Scientist: The target is the SduA domain-containing protein of the Shedu anti-phage system, from Bacillales, or possibly one domain of it. The binder is a 66-residue minibinder.

Target sequence: MCFSELTVGTTGDCDFAVFTNRSFMKIYLIEVKGAEFDLVNNPTKKGATFNAKFLEGIDQIIRRKQYSESNSLSYRDEVHRIRATVEAGSQVYNSLLCERGSLMVDKTKPVDVVGVVIGGRHNPSLQHVEDEKRAAWQKSLGFPIELMSWDSFLTRIK

Starting binder sequence: SLYERILEMIAAAQMQEFAADEGGEFPELTPEQRRRLRRRMRRRFGDLAEEIYEALARAYERLRRQ

Where does it sit?

Colleague: No binder here has been made or tested, so all structures and outcomes are predictions. The binder's first helix lies on a hydrophobic patch formed by the target's strands, including Phe16, Val18, Tyr28 and Met148, and by a target helix carrying Trp150, Phe153 and Ile157. Its second and third helices reach Trp150 and the target's loops around Ala35 and Arg121.

Scientist: What happens with L2I, L7N and M9K in the binder's first helix, plus R44L in its second?

Colleague: That variant ranks far worse than the start and has no reliable pose. Binder Leu7 originally rests on target Phe153 and Ile157, and binder Met9 on target Cys2, Phe16 and Leu96. Polar side chains probably suit those oily surfaces poorly, though no one substitution can be blamed.

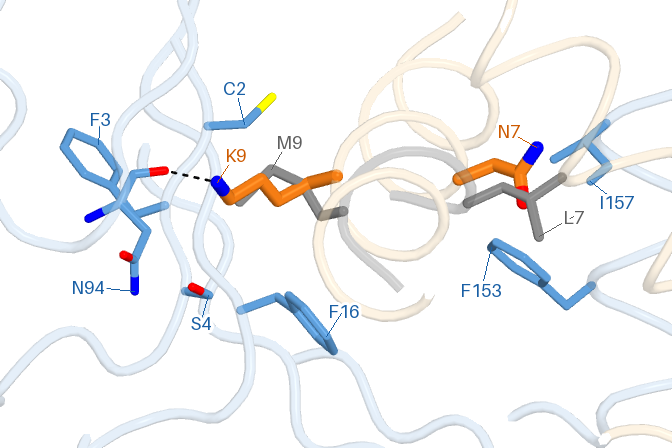
M9K and L7N near target Cys2, Phe16, Phe153 and Ile157, with old side chains gray, new ones orange and target residues blue. Only one of the repeated predictions is pictured each time, with dashes for its possible hydrogen bonds; a bond that most other predictions lack is treated as absent in the text.

Scientist: And E17R in the first helix, with D47P in the loop before the third?

Colleague: The pair ranks far better and becomes the best design so far. Binder Pro47 packs against target Arg121, which the aspartate only grazed, and its rigid ring may also steady the loop. Binder Arg17 just reaches target Glu5, where the glutamate had no lasting contact. Either could account for the gain.

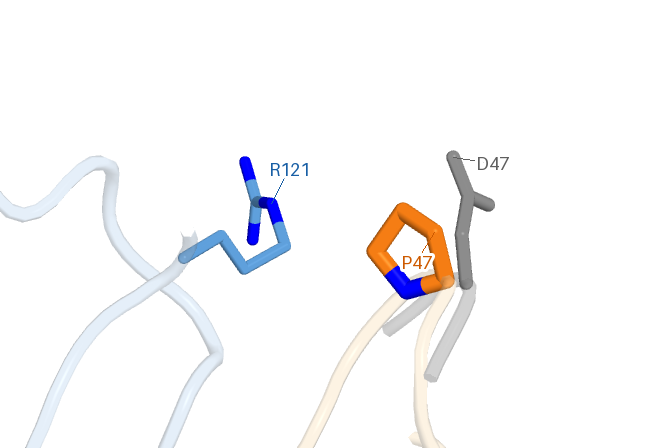
D47P beside target Arg121.

Scientist: Building on that, what about L7S, R43Y, F45W and L48F?

Colleague: Together they are predicted to be very harmful. Binder Ser7 keeps target Phe153 but loses Ile157, and binder Tyr43 finds no steady partner. The larger rings at 45 and 48 keep their neighbors, yet binder Arg44 loses its backbone hydrogen bond to target Glu36. Crowding beside that loop may contribute.

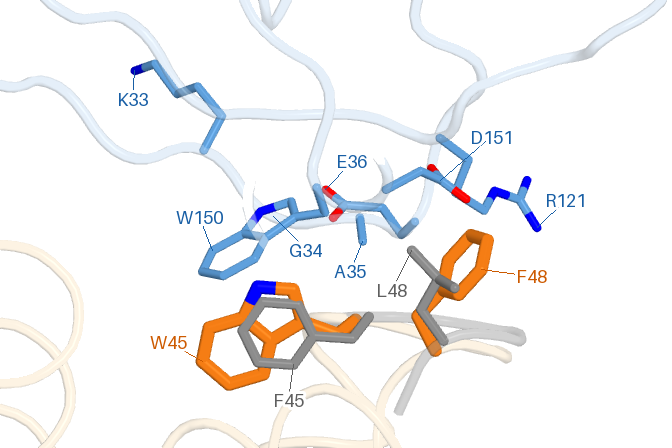
L48F and F45W near target Ala35, Arg121, Trp150 and Asp151.

Scientist: How do L37I in the second helix and L48A in the third fare?

Colleague: They rank far worse. Binder position 37 has no steady target contact either way. Binder Leu48 lies against target Arg121 and Asp151, while alanine reaches only Arg121. Lost packing is a plausible cause, although isoleucine could also disturb the binder's own fold.

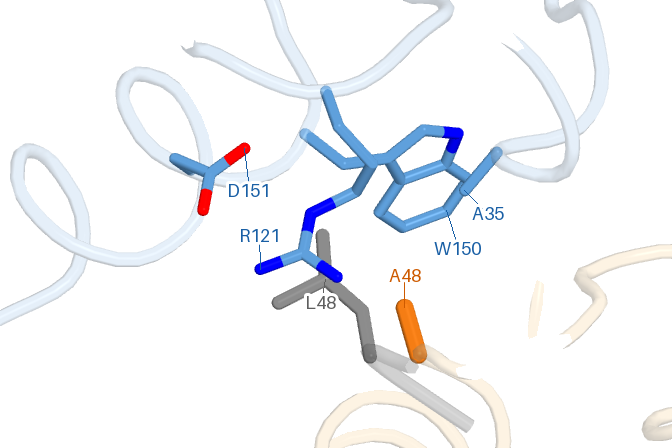
L48A near target Arg121, Trp150 and Asp151.

Scientist: What about Y3F, E8A, R17F and L48E?

Colleague: This set is computed to be strongly unfavorable, and its placement is uncertain. Phenylalanine lacks the hydroxyl of binder Tyr3, which hydrogen bonds to target Glu146 and Arg156. Binder Glu48 would bring a negative charge where leucine meets target Asp151. Without a trustworthy pose, the cause stays open.

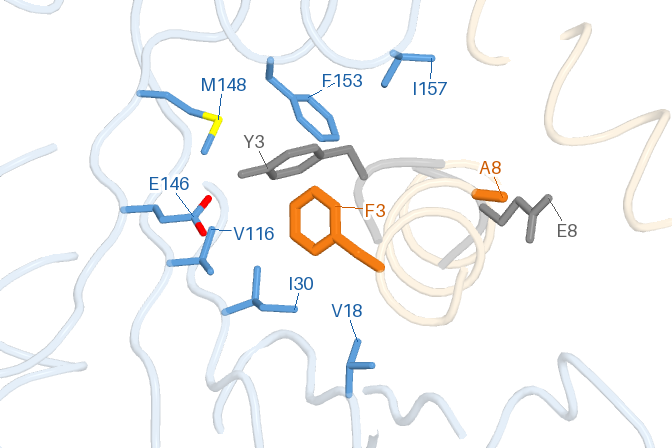
Y3F and E8A, laid onto the earlier design's pose, near target Glu146, Met148, Phe153 and Ile157.

Scientist: Suppose the substitutions are E4L, R44Y, P47D and I52V?

Colleague: The variant ranks worse. Binder Tyr44 keeps the backbone hydrogen bonds to target Ala35 and Glu36, and binder Val52 still meets target Trp150. Binder Asp47 trades proline's packing for a salt bridge with target Arg121, while binder Phe45 loses target Gly34. An exposed salt bridge competes with water, so it may repay little.

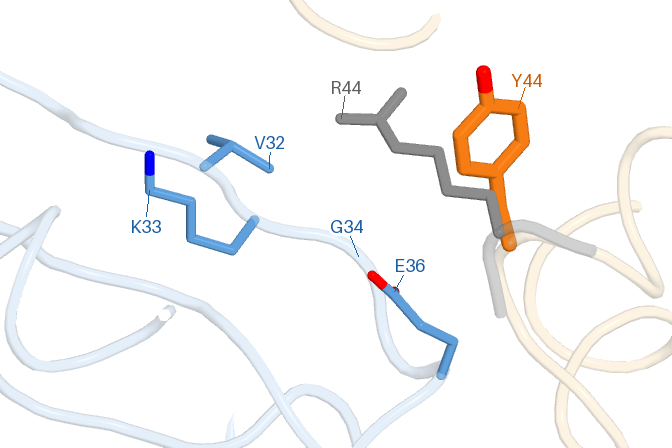
R44Y beside target Val32, Lys33, Gly34 and Glu36.

Scientist: And the neighboring pair P47E and L48D?

Colleague: A large harmful effect is predicted. Binder Glu47 loses proline's hold on target Arg121. Binder Asp48 makes a backbone hydrogen bond to that arginine but gives up leucine's packing on it and on target Asp151. This spot seems to reward nonpolar contact more than opposite charge.

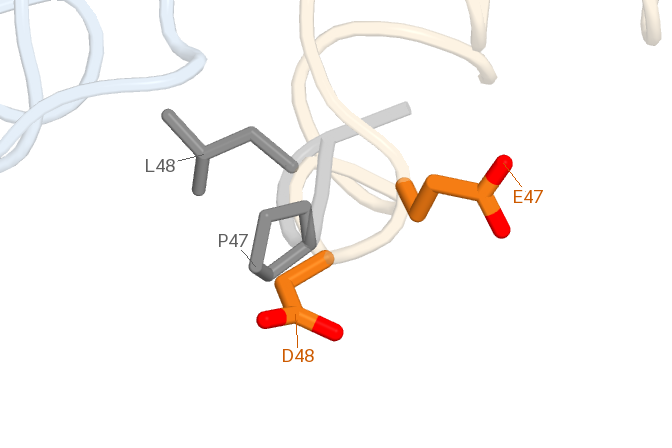
L48D and P47E, with the old binder laid onto the new pose and no target residue close enough to draw.

Scientist: What do L7N and A13E do in the first helix?

Colleague: They are computed to be unfavorable. Binder Asn7 still touches target Phe153 and Ile157, but with a polar amide in place of leucine's hydrocarbon. Binder Glu13 stays on target Phe16 and brings its charge close to target Glu5. Both the buried amide and the repulsion could be costly.

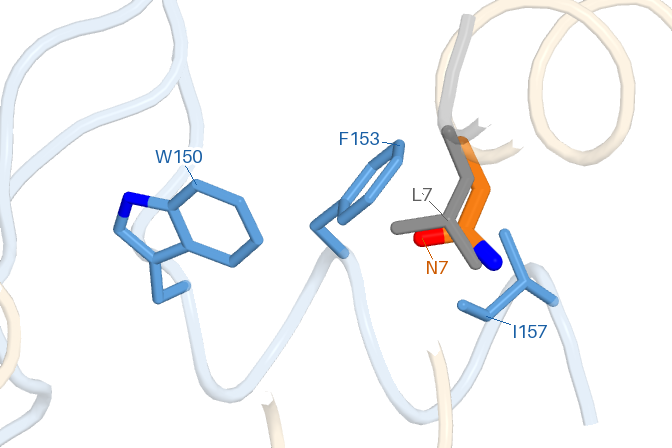
L7N near target Trp150, Phe153 and Ile157.

Scientist: How about L2E, L7I and R44F?

Colleague: This variant ranks better and is now the best design so far. The pose shifts, and binder Ile7 adds target Met148 to Phe153 and Ile157. Binder Phe44 lies against target Lys33 and Gly34, keeping the backbone bond to Ala35 but not Glu36. Binder Glu2 gives up leucine's packing on target Val18 and Tyr28 for a more polar edge near Lys26, while binder Ile6 picks up Val18. The gain may come from this overall reseating.

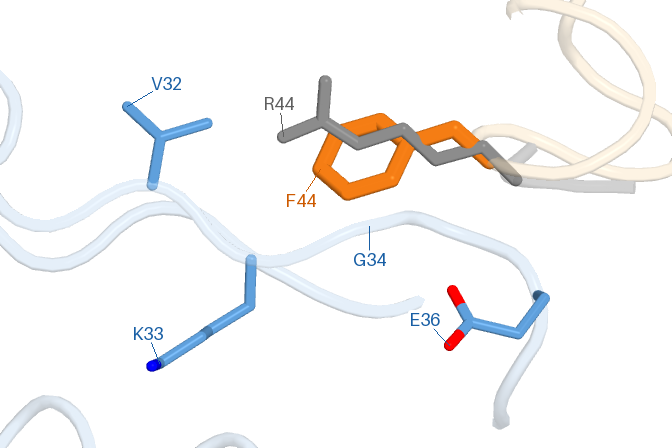
R44F beside target Val32, Lys33, Gly34 and Glu36.

Scientist: From there, what about I6V, R17L and L48F?

Colleague: The prediction is that they are harmful. Binder Val6 no longer reaches target Thr20. In the shifted pose, binder Arg17 makes a hydrogen bond to target Ser4 and a salt bridge with Glu5, and leucine can make neither. Binder Phe48 touches more of the target, but binder Pro47 loses target Arg121, so the ring may displace its neighbor.

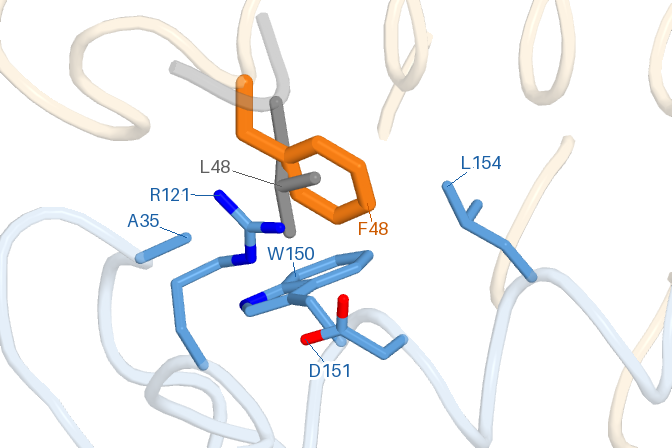
L48F among target Arg121, Trp150, Asp151 and Leu154.

Scientist: And Q14E with E51F, A59G and R62A in the third helix?

Colleague: They rank far worse, with no dependable pose. Binder Gln14 rests on target Phe16, where a charge may be unwelcome. Replacing binder Glu51 removes a salt bridge to target Lys158, and glycine at 59 could loosen the binder's helix.

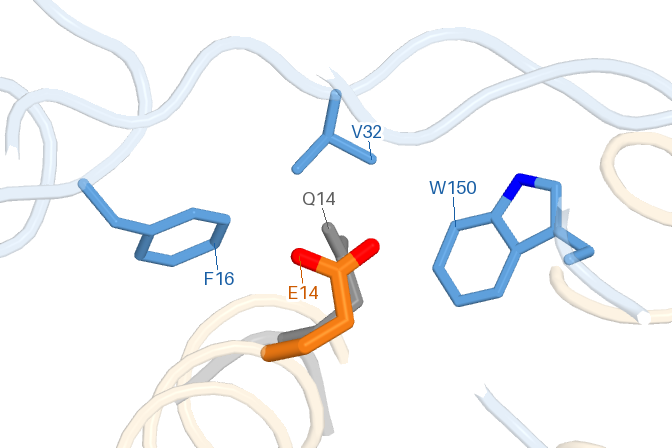
Q14E near target Phe16, Val32 and Trp150.

Scientist: What comes of I6N, A13W, P47D and A59I?

Colleague: The combination is computed to be very unfavorable. Binder Trp13 spreads beyond target Phe16 onto Cys2, Leu96 and their neighbors, and binder Ile59 packs against target Ile157. However, binder Asn6 loses target Thr20 and Tyr28, and Asp47 again swaps proline's packing for a salt bridge. The added surface apparently cannot offset those losses, or the tryptophan itself fits badly.

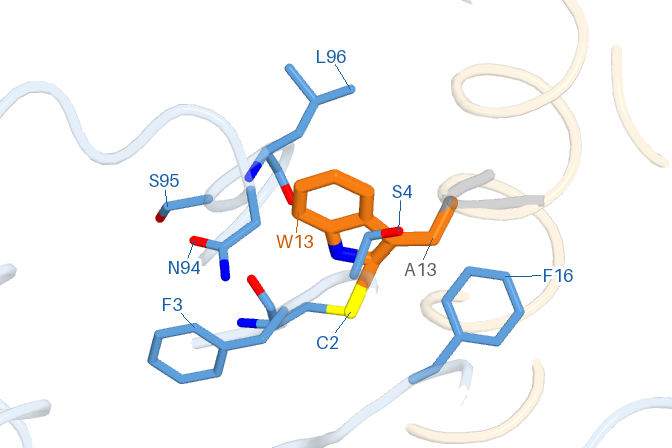
A13W among target Cys2, Phe16, Asn94 and Leu96.

Scientist: What about I7A, A12T and F45Y?

Colleague: That set ranks far worse. Binder Ala7 loses target Met148, and binder Ile6 moves from target Val18, Thr20 and Tyr28 to Ile30 and Phe153. Binder Thr12 and Tyr45 keep their predecessors' contacts. A smaller side chain at 7 may let the first helix settle differently.

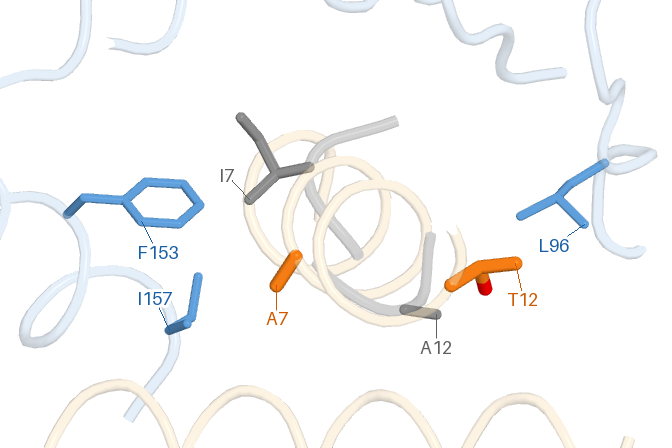
I7A and A12T near target Leu96, Phe153 and Ile157, with the old binder laid onto the new pose.

Scientist: And Y3F, M9I, A11G and P27A?

Colleague: These are predicted to be helpful, giving a new best design so far. Binder Tyr3 has no hydrogen bonds in the shifted pose, so its hydroxyl may be dispensable, and phenylalanine adds target Tyr28 and Met148 to Glu146 and Arg156. Binder Ile9 keeps target Cys2 and Val18. Binder Gly11 only brushes target Phe153, which binder Leu56 now meets, and position 27 stays off the interface. Y3F also appears in an earlier, far worse variant, so its companions or the pose probably matter.

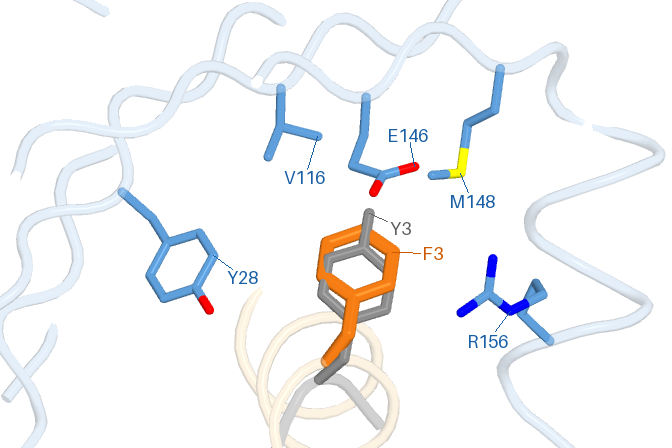
Y3F among target Tyr28, Glu146, Met148 and Arg156.

Scientist: On that design, what do I6V, I7L and F44R do?

Colleague: They are predicted to be harmless, with no clear gain, so they aren't kept. Binder Val6 holds target Val18 and Tyr28, while binder Leu7 loses only target Ile157. Binder Arg44 exchanges packing on target Lys33 for hydrogen bonds to the backbone of Val32 and Glu36. These small trades may cancel.

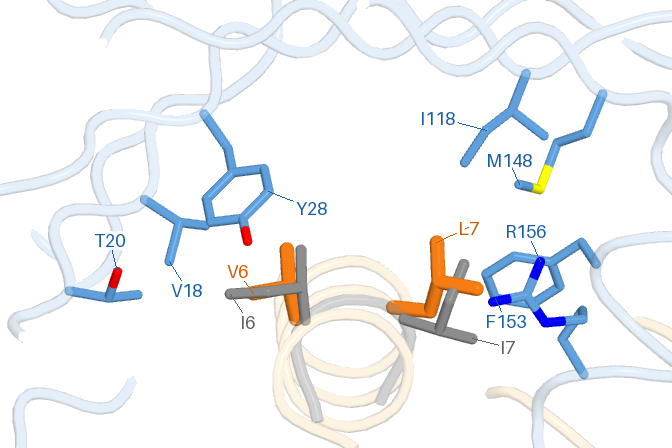
I7L and I6V near target Val18, Tyr28, Met148 and Phe153.

Scientist: How about E2K, I6L and L63I?

Colleague: The ranking is about the same, and the best design so far stays. Binder Lys2 replaces glutamate's salt bridge to target Lys26 and hydrogen bond to Tyr28 with a hydrogen bond to Asn21. Binder Leu6 keeps target Val18 and Tyr28, and binder Ile63 gains target Leu97. The salt bridge looks nonessential.

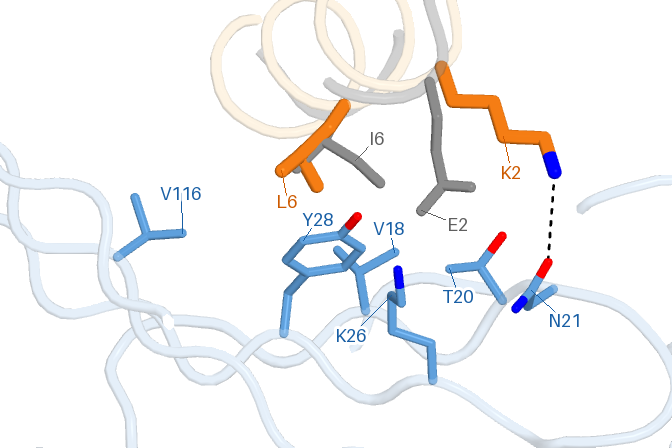
I6L and E2K near target Val18, Asn21, Lys26 and Tyr28.

Scientist: And E4R, R5K and E51Q?

Colleague: They are computed to be neutral and aren't carried forward. Binder Arg4 hydrogen bonds to the backbone of target Arg156, Ile157 and Lys158, while binder Lys5 loses arginine's salt bridge with target Glu99. Binder Gln51 still lies on target Leu154. The polar gains and losses may balance.

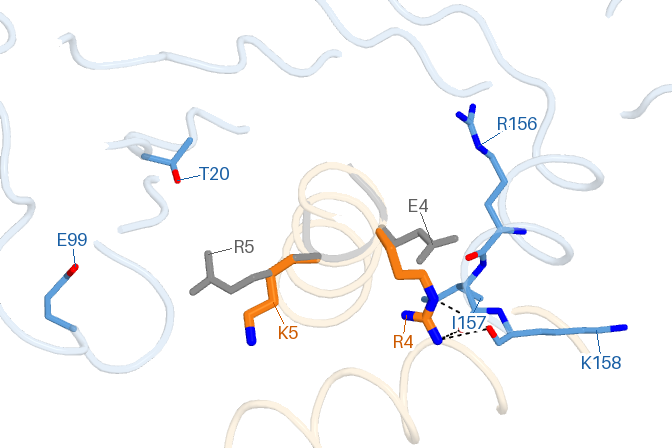
E4R and R5K near target Glu99, Arg156, Ile157 and Lys158.

Scientist: What about I7L, F44R, F45Y and L56R?

Colleague: This one ranks worse. I7L and F44R are tolerated in an earlier variant, which points toward the other substitutions. Binder Tyr45 keeps target Ala35 and Trp150, but binder Arg56 loses leucine's packing on target Phe153 and only skims Trp150. A charge beside those rings may fit poorly. Binder Arg17 also loses its hydrogen bonds to target Ser4 and Asp15.

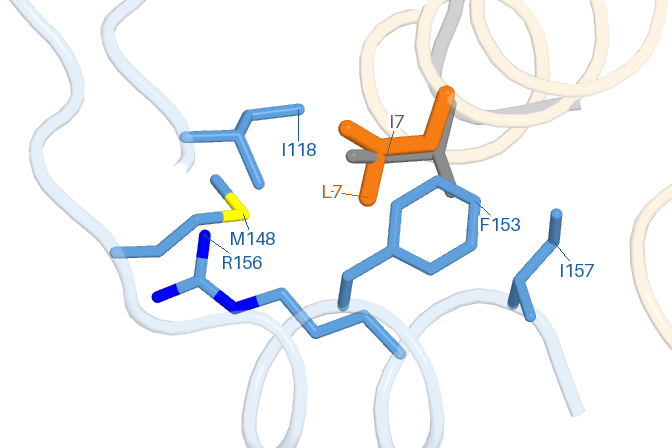
I7L near target Met148, Phe153, Arg156 and Ile157.

Scientist: And E8R with L63V?

Colleague: The pair ranks about level and isn't kept. Binder position 8 only grazes target Ile157 with either charge, and position 63 has no steady contact with either side chain, which probably explains the indifference.

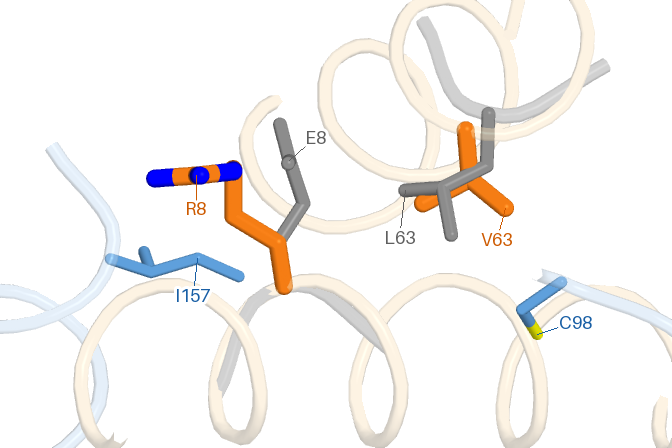
L63V and E8R near target Cys98 and Ile157.

Scientist: Which design comes out best overall?

Colleague: The one carrying E17R and D47P, then L2E, L7I and R44F, then Y3F, M9I, A11G and P27A. It ranks far better than the start, and its interface is confidently predicted.

Final binder sequence: SEFERIIEIIGAAQMQRFAADEGGEFAELTPEQRRRLRRRMRRFFGPLAEEIYEALARAYERLRRQ

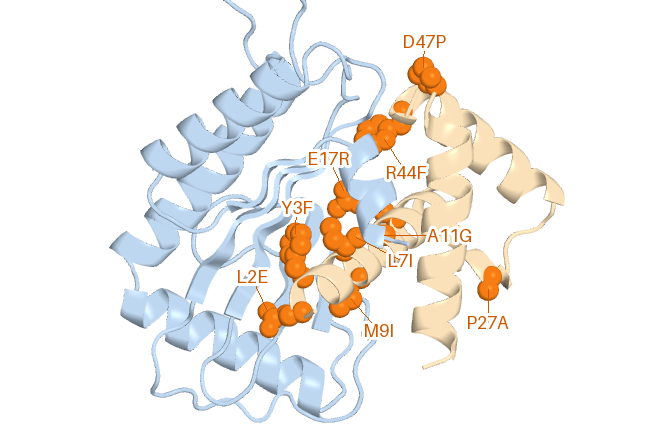
The final complex, with the target pale blue, the binder pale orange and side chains that differ from the start as orange spheres.

Scientist: So what does this target want from a binder?

Colleague: Substitutions always come in groups here, so these are trends. The predictions favor a hydrophobic face on the binder's first helix: an aromatic ring at 3 against target Tyr28 and Met148, an aliphatic side chain at 6 on Val18 and Tyr28, and isoleucine or leucine at 7 on Met148 and Phe153. Binder Ile9 and Ile10 extend that face, and binder Arg17 adds polar bonds to target Ser4 and Asp15.

Across the site, they favor binder Phe45, Leu48 and Ile52 around target Trp150, Pro47 against target Arg121, and Leu56 on target Phe153. Binder position 44 bonds through its backbone to target Ala35 and accepts phenylalanine or arginine. Peripheral charges at binder positions 2, 4, 5 and 8 look flexible.

The predictions disfavor variants with asparagine at binder position 6, small or polar residues at 7, glutamate or tryptophan at 13, larger rings at 45, acids at 47, or any of the tried replacements for Leu48. They favor a close hydrophobic fit over simply adding bulk or salt bridges.